# Mutating a minibinder against an Ig-like domain

The target is an Ig-like domain-containing protein from Entelegynae, possibly just one domain of it.

Target sequence: MPFSVRPVIEPFHLPPSVQMGQRLSITCTVVKGDPPISLRWLRDERDLPKDGDVRIHNLADYSSTLLFDPVKPEHRANYTCVASNEAGSERHSAAMVIHGMHTTTT

Starting binder sequence: DDELEDAMVIIEHLLPSNMSPRTRVRLIEALLAEFSRRSSPAEYRELYRYLRRELREMKREARDPERRAFLARVEAILDRFLEEADREEQ

The two are predicted to dock like this:
């Protein structure tokens, strides 16, 4: 069949407040879309560092997991999963909010 | 070891997640298949013991039939890979 279905990401969420020192993972899963599907992560709209302390685990061709072990203050960011195939791309984001890191202007 | 601890954390977060039961089962099965392929039977047995304990506690507290069925299905998948690990050692 000479057509492609663009990726659809199952929405994912982070806890509203994350504690430093805990272990945490978030999983991006594509539930629709023709292979091959590429998945990648952005941290605050930039490529996630390859040699950073946040590990990426790809599961099958349709899922990618970020692993924080442990969560550190520098992990406070917006994490975006970008799924792409020949038909197009889709993205979904979740913000990591770390307990005691919410800075007010006061 | 990093692979064992990573698998534990990932599954621990998948089990209570808001993803559909079907998606969670597929991801857990894929992770266990990958882990079993890359690890020794002894390492799988360690993961199995950890997850079985977690599942038993969750099953004891689950009241919803759908949640209970999901947990039973995950347990069955864990048992299947344990049998595979046992065969590899023969």
């Amino acid at each position: 069949m000479p057509f492609s279905v663009r990726p659809v990401i199952e929405p994912f969420h982070l806890p509203p407040s994350v504690q430093m020192g805990q272990r945490l993972s978030i999983t991006c899963t594509v539930v629709k879309g023709d292979p091959p599907i590429s998945l990648r992560w952005l941290r605050d709209e930039r490529d996630l560092p390859k040699d950073g302390d946040v590990r990426i685990h790809n599961l099958a061709d349709y899922s990618s997991t970020l692993l924080f072990d442990p969560v550190k203050p520098e992990h406070r960011a917006n994490y975006t999963c970008v799924a792409s195939n020949e038909a197009g791309s889709e993205r979904h984001s979740a913000a990591m909010v770390i307990h005691g890191m919410h800075t007010t202007t006061t | 070891d990093d692979e064992l601890e990573d698998a534990m954390v990932i599954i621990e977060h998948l089990l209570p997640s808001n993803m559909s039961p079907r998606t969670r089962v597929r991801l857990i099965e894929a992770l266990l298949a990958e882990f079993s392929r890359r690890s020794s039977p002894a390492e799988y047995r360690e993961l199995y013991r950890y997850l079985r304990r977690e599942l038993r506690e969750m099953k004891r507290e689950a009241r919803d039939p759908e949640r209970r069925a999901f947990l039973a299905r995950v347990e069955a998948i864990l048992d299947r890979f344990l049998e595979e690990a046992d065969r590899e050692e023969q």

All structures here, and every verdict on whether a mutation strengthens, weakens or maintains binding, are computed rather than measured.

1. L14F+N18H+L27M changes three binder residues. Leu14 in the first helix rests on target Thr27, Asn18 in the following loop grazes target Glu10 and His13, and Leu27 in the second helix lies against target Tyr62. Predicted affinity falls sharply, and the mutant has no reliable binding mode. Phenylalanine may be too bulky at 14, but the three effects cannot be separated.

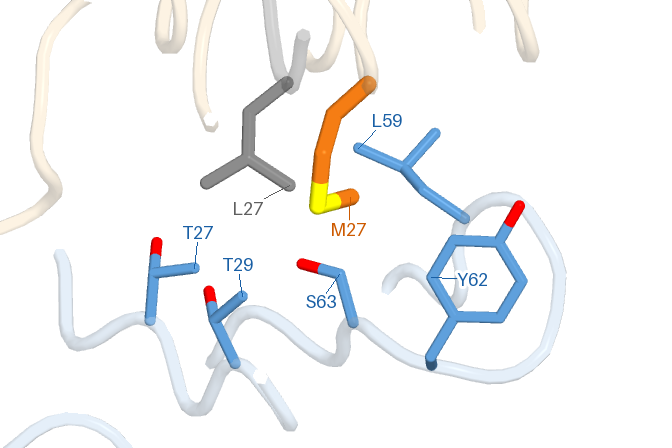
L27M near target Thr27, Leu59 and Tyr62, with the old side chain gray, the new one orange and target residues blue. Each close-up shows one of several predicted models, with close polar atoms joined by dashes; some don't hold up in repeat predictions, and the text doesn't count them.

2. D6E+I10T+T23Q is also made on the starting design. Asp6 forms a salt bridge with target Arg55, hydrogen-bonds to His57 and leans on Leu67. Ile10 covers the target's His57 and Thr65, while binder Thr23 hydrogen-bonds to target Glu10 and touches Thr29. Predicted affinity is far lower, with no convincing placement. Lengthening two polar side chains could misalign their bonds, and threonine offers less nonpolar surface than isoleucine.

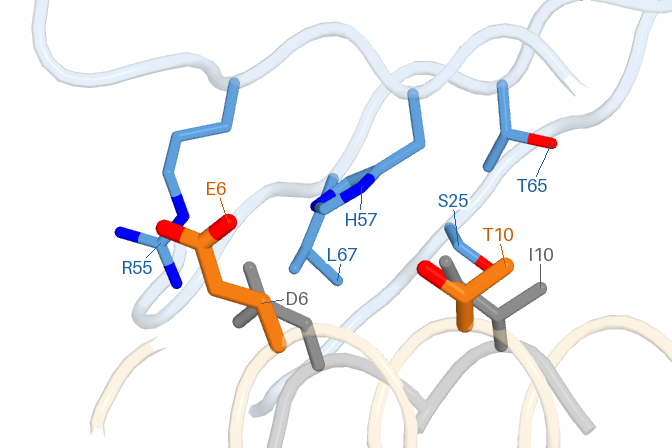
D6E and I10T, laid onto the earlier pose, near target Arg55, His57, Thr65 and Leu67.

3. H13F+N18L+T23N replaces binder His13, which hydrogen-bonds to the backbone of target Arg23 and lies on Leu24, together with the lightly engaged Asn18 and the Thr23 that bonds to target Glu10. The result is a steep fall in predicted affinity and an uncertain pose. Phenylalanine cannot make histidine's hydrogen bond, which is one plausible cause among several.

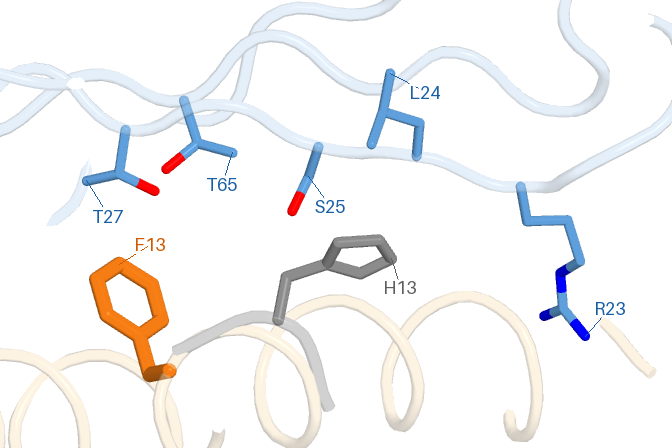
H13F, laid onto the earlier pose, beside target Arg23, Leu24 and Ser25.

4. In E5Q+L14V+N18L, the outgoing Glu5 sits near the like-charged target Asp69, Leu14 contacts target Thr27, and Asn18 skims target Glu10 and His13. Predicted affinity falls a long way, and the binder finds no dependable position. Any relief of charge repulsion seems outweighed, perhaps by valine's shorter reach or by a greasy leucine in the loop.

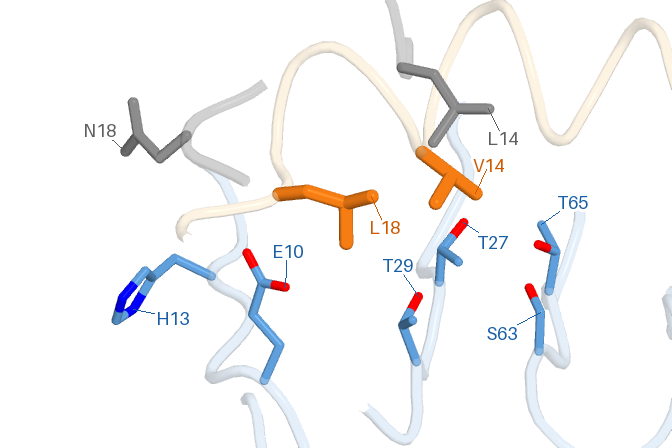
L14V and N18L near target Glu10, His13 and Thr27.

5. E34Q alters a glutamate in the second helix that has no persistent contact with the target. Predicted affinity rises, and this mutant becomes the current lead. Gln34 hydrogen-bonds to the backbone of target Asn58 and lies against Leu59. Elsewhere, binder Thr23 settles against target Glu10, and binder Leu27 leaves target Tyr62. The amide probably helps because it can donate a hydrogen bond and is cheaper than a carboxylate to bury beside a leucine.

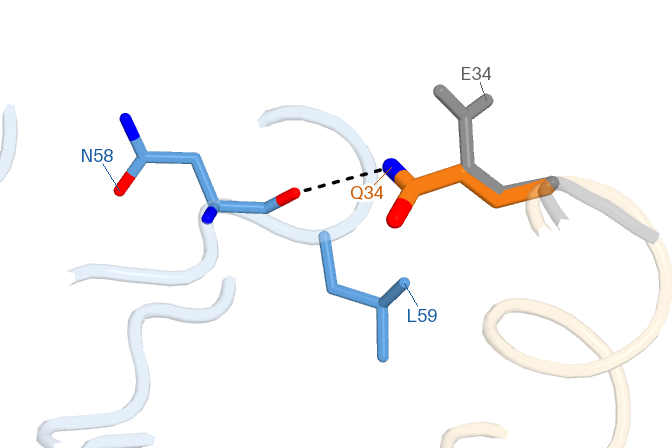
E34Q beside target Asn58 and Leu59.

6. D1S+M19Q+R26L is built on that lead. Asp1 has no lasting target contact, Met19 in the loop rests on target Glu10, and Arg26 in the second helix brushes target Tyr62. Predicted affinity is much lower. Gln19 stays on Glu10 and adds a hydrogen bond to target Thr29, while Ser1 and Leu26 engage no more than their predecessors. Binder Glu5 loses the salt bridge it makes with target Arg23 in the current lead, and binder Thr23 packs less against Glu10. These shifts do not readily explain so large a loss.

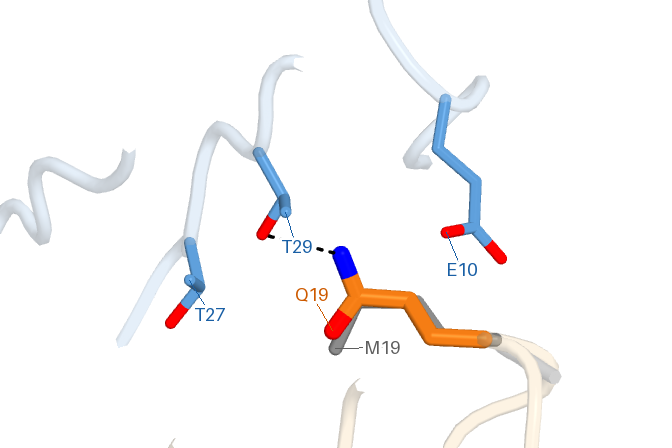
M19Q near target Glu10, Thr27 and Thr29.

7. V9F+R26L pairs the same change at Arg26, on the fringe of target Tyr62, with one at Val9, which sits against target Arg23 and Leu67. Here predicted affinity falls. Phe9 additionally reaches the target's Leu24 and Ser25, and binder Leu27 regains Tyr62. However, binder Glu5 loses its salt bridge, binder His13 leaves target Leu24, and binder Thr23 packs less against Glu10. The ring may be gaining contacts at its neighbors' expense.

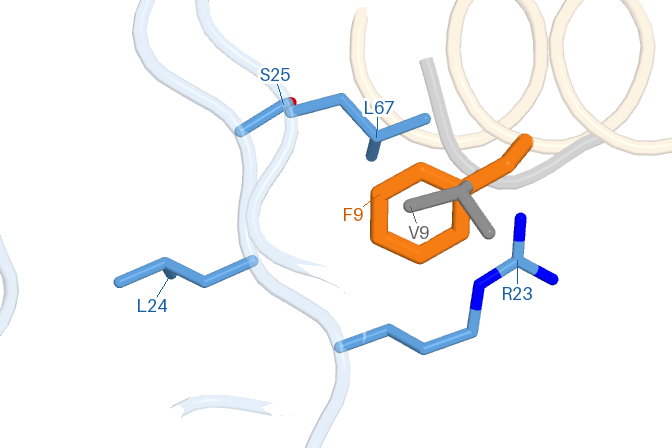
V9F among target Arg23, Leu24, Ser25 and Leu67.

8. E5L removes the glutamate that pairs with target Arg23 while lying close to target Asp69. Predicted affinity is lower than the current lead's. Leu5 makes only glancing contact with either residue. The salt bridge is apparently worth more than the repulsion costs, and this charged patch offers a leucine little.

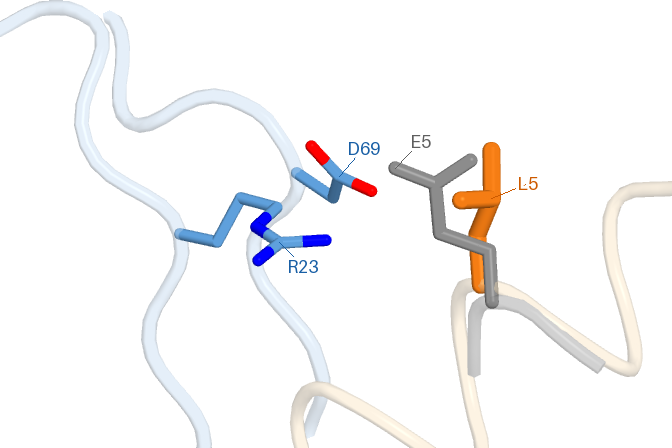
E5L near target Arg23 and Asp69.

9. D6Y+V9Q replaces Asp6, the partner of target Arg55 and His57, and Val9, which contacts target Arg23 and Leu67. Predicted affinity plunges, leaving no trustworthy model of the complex. Tyrosine cannot form the salt bridge, and glutamine brings a polar group to a nonpolar contact, so either could be responsible.

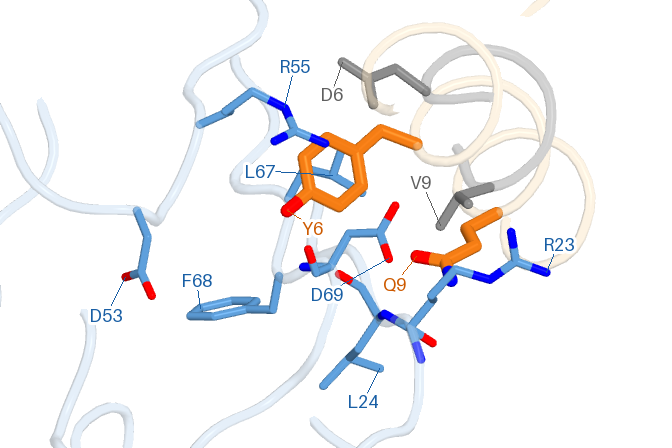
D6Y and V9Q, laid onto the earlier pose, near target Arg23, Arg55, Leu67 and Asp69.

10. V9F now appears alone, replacing the valine on target Arg23 and Leu67. The fall in predicted affinity is large. Phe9 touches those same residues, but binder Glu5 moves away from target Arg23 and Asp69, and binder His13 again loses target Leu24. The ring is therefore enough to do harm, probably by nudging the first helix out of place. The contacts do not show why adding R26L softened the loss.

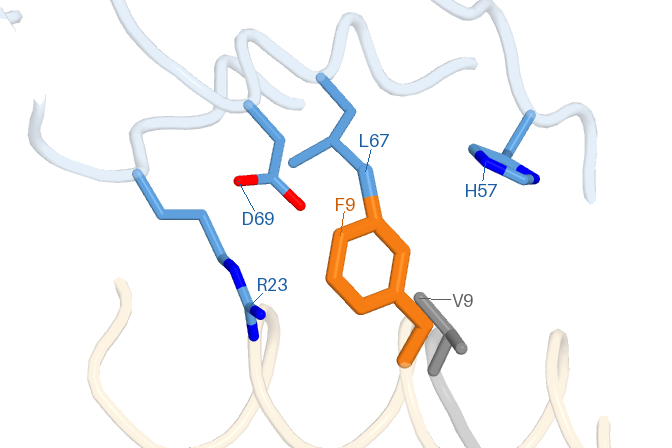
V9F, with the old binder laid onto the new pose, near target Arg23, His57, Leu67 and Asp69.

11. A30N+L31I changes two neighbors in the second helix, both of which lie on target Leu59. Predicted affinity is much lower, and the docking becomes uncertain. A polar asparagine and a β-branched isoleucine may fit that leucine poorly, and both favor a helix less than the residues they replace.

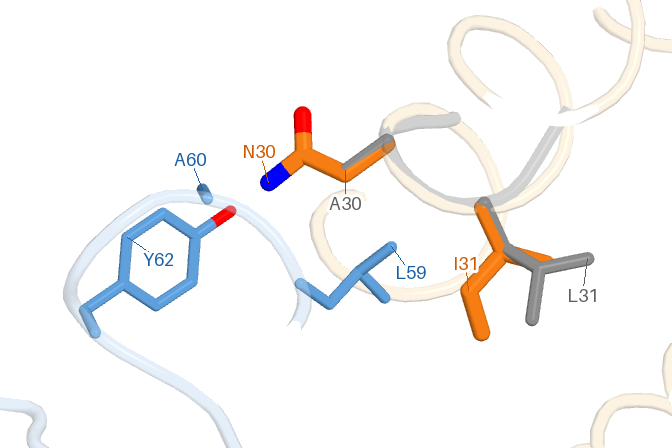
A30N and L31I, laid onto the earlier pose, near target Leu59, Ala60 and Tyr62.

12. V9A+R26M+L31Q spans both helices. Val9 contacts target Arg23 and Leu67, Arg26 just reaches target Tyr62, and Leu31 rests on target Leu59. Again predicted affinity falls heavily, with no well-defined pose. Shrinking one hydrophobic contact and making another polar could loosen both helices at once.

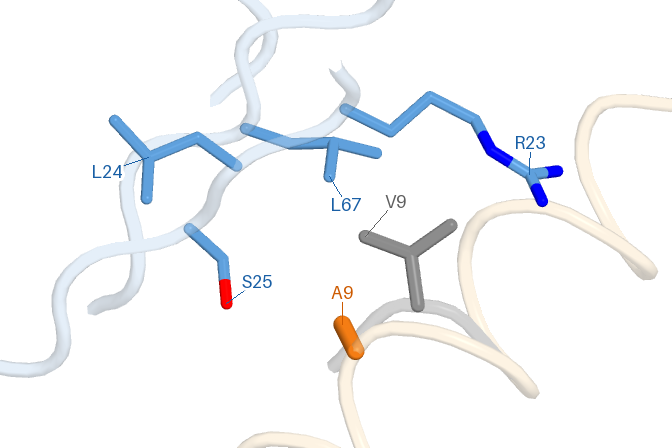
V9A, laid onto the earlier pose, near target Arg23, Leu24 and Leu67.

13. A30Y swaps the methyl group that meets target Leu59 for an aromatic side chain. This single mutation leaves predicted affinity far lower and the binder without a credible placement. The helix probably approaches the target too closely here to accommodate a ring.

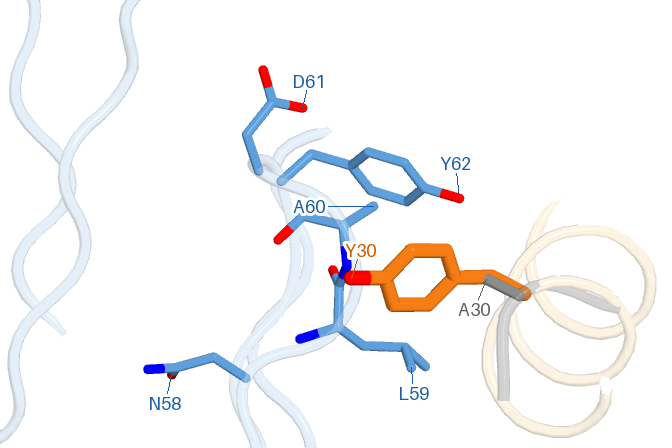
A30Y, laid onto the earlier pose, near target Asn58, Leu59 and Tyr62.

14. R26E+A30M reverses the charge of Arg26, at the edge of target Tyr62, and lengthens Ala30, on target Leu59. Predicted affinity falls steeply, and no reliable complex emerges. Asparagine, tyrosine and methionine at 30 all fit the idea that space is tight, although the charge reversal may contribute here.

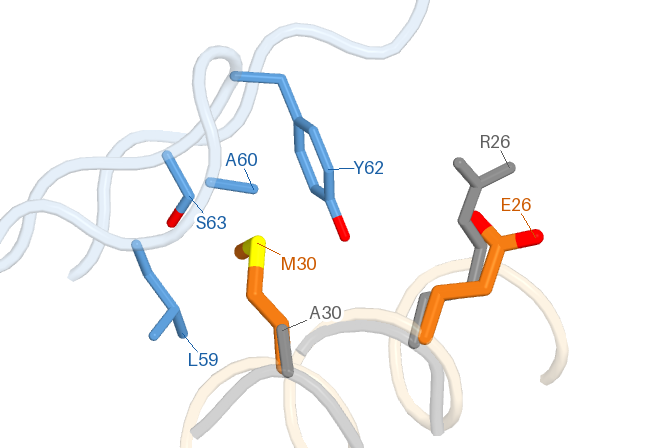
R26E and A30M, laid onto the earlier pose, near target Leu59, Tyr62 and Ser63.

15. D1S+D2R+M19Q changes Asp1 and Asp2, neither steadily touching the target, and Met19, which lies on target Glu10. Predicted affinity is higher, so all three mutations join E34Q in the current lead. Gln19 keeps Glu10 and hydrogen-bonds to target Thr29 and the backbone of Thr27. Arg2 lies against target Arg55 despite their like charges. Binder Val9 picks up target Leu24, while binder Glu5 loses its salt bridge. Glutamine plausibly suits these polar strand residues, but mutant 6 also carried D1S and M19Q, so having D2R or keeping Arg26 evidently matters.

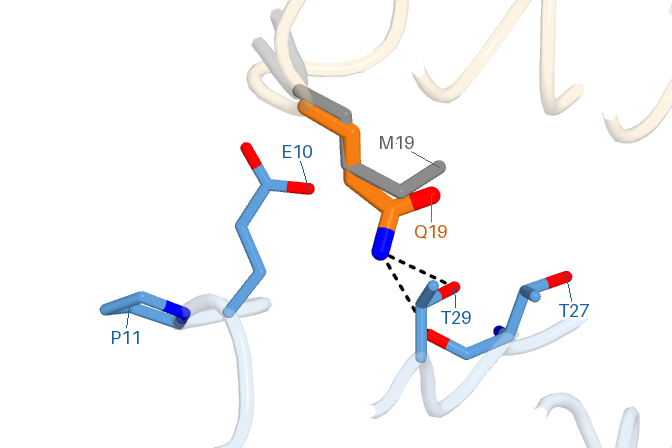
M19Q near target Glu10, Pro11, Thr27 and Thr29.

16. I10S+R26Y replaces Ile10, on target His57 and Thr65, and Arg26, which in the current lead both touches and hydrogen-bonds to target Tyr62. There is a large fall in predicted affinity, and the pose is unresolved. Serine strips away most of the nonpolar surface at 10, and tyrosine may not reproduce arginine's bond.

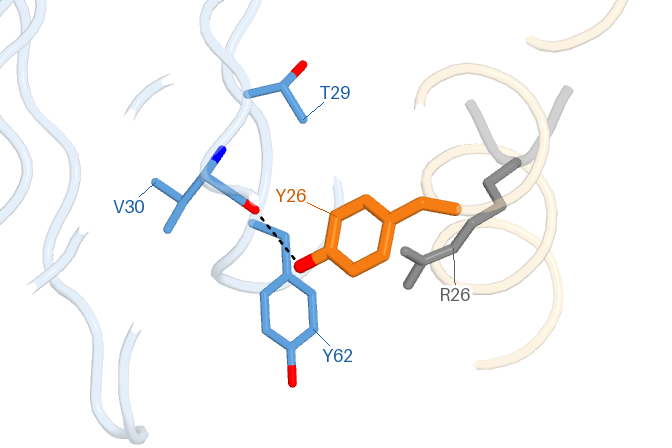
R26Y near target Thr29, Val30 and Tyr62.

17. I10L+L14R+Q19Y alters Ile10 on target His57 and Thr65, Leu14 on target Thr27, and Gln19 with its bonds to target Thr27 and Thr29. Predicted affinity comes out far lower, with no dependable binding mode. A partly buried charge at 14 or a ring disrupting the loop's hydrogen bonds could explain it, so the conservative I10L cannot be judged separately.

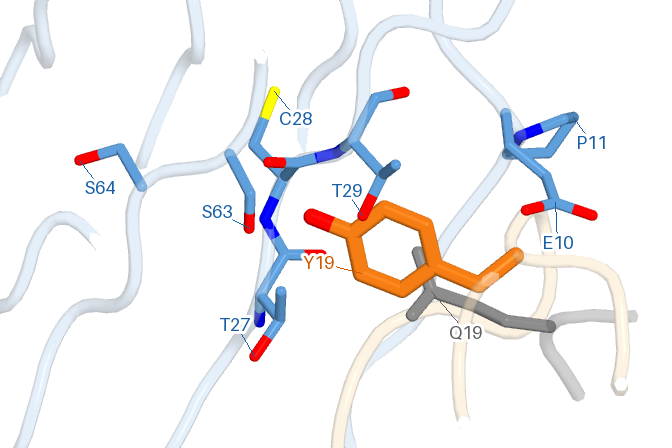
Q19Y, laid onto the earlier pose, near target Glu10, Thr27 and Thr29.

18. A7Y+L14I changes Ala7, which has no regular target contact, and Leu14, which rests on target Thr27. Predicted affinity rises, and both mutations enter the current lead. Tyr7 lies against target His57, whereas Ile14 scarcely reaches Thr27. Binder Asp6 lets go of His57, and Gln34 now hydrogen-bonds to it. Binder Ala30 packs on target Leu59, and Glu5 regains the salt bridge to target Arg23 as binder Glu12 gives one up. The new ring contact is an attractive explanation, though neither mutation is tested alone.

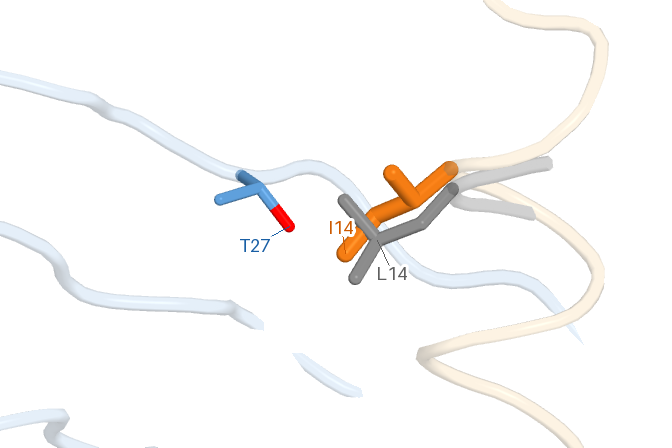
L14I beside target Thr27.

19. I10T, on its own, replaces the isoleucine spanning target His57 and Thr65. Predicted affinity is far lower than the current lead's. Thr10 keeps Thr65 but loses His57. Binder Glu12 takes over target Arg23 from Glu5, and binder Asn18 loses a hydrogen bond to target His13. Threonine is also β-branched, so isoleucine's greater reach and nonpolar surface are probably what count.

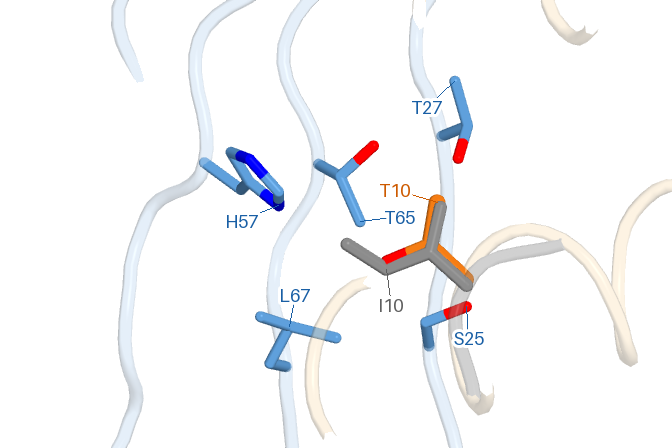
I10T near target His57, Thr65 and Leu67.

The best design is mutant 18, which carries D1S+D2R+A7Y+L14I+M19Q+E34Q. Its interface is modelled with confidence, and its predicted affinity is far higher than the starting design's.

Final sequence: SRELEDYMVIIEHILPSNQSPRTRVRLIEALLAQFSRRSSPAEYRELYRYLRRELREMKREARDPERRAFLARVEAILDRFLEEADREEQ

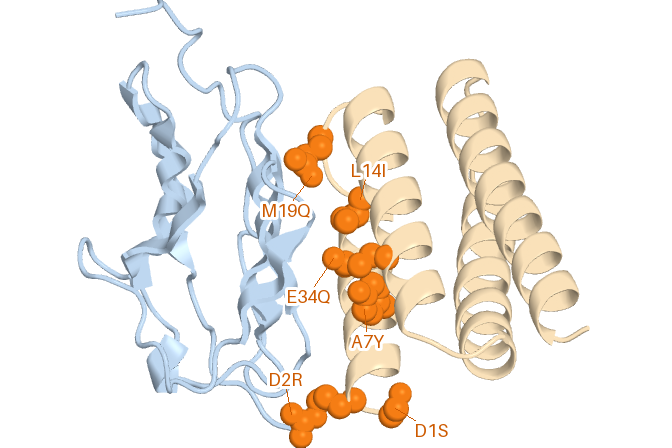
The whole final complex, with the target pale blue, the binder pale orange and side chains that differ from the start as orange spheres.

The predictions favor compact hydrophobic side chains against the target's strands, bordered by polar contacts. On the binder's first helix, that means Val9 on target Arg23, Leu24 and Leu67, and Ile10 on target His57 and Thr65, with room for an aromatic Tyr7 beside His57. Acidic Glu5 and Asp6 pair with target Arg23 and Arg55, and binder His13 bonds to the Arg23 backbone.

In the binder's loop and the start of its second helix, the models favor hydrogen bonding: Asn18 to target His13, Gln19 to target Thr29, and Ser20 and Thr23 to target Glu10. Further along, binder Arg26 meets target Tyr62 and binder Leu27 meets target Thr27. A small Ala30, a hydrophobic Leu31 and a neutral Gln34 gather around target Leu59, with the amide bonding to His57 and the Asn58 backbone.

Single mutations give the firmest support: the predictions favor glutamine over glutamate at 34, and disfavor rings at 9 or 30, a small polar residue at 10, and leucine in place of glutamate at 5. The other preferences rest on combined mutations or modelled contacts alone and are more tentative.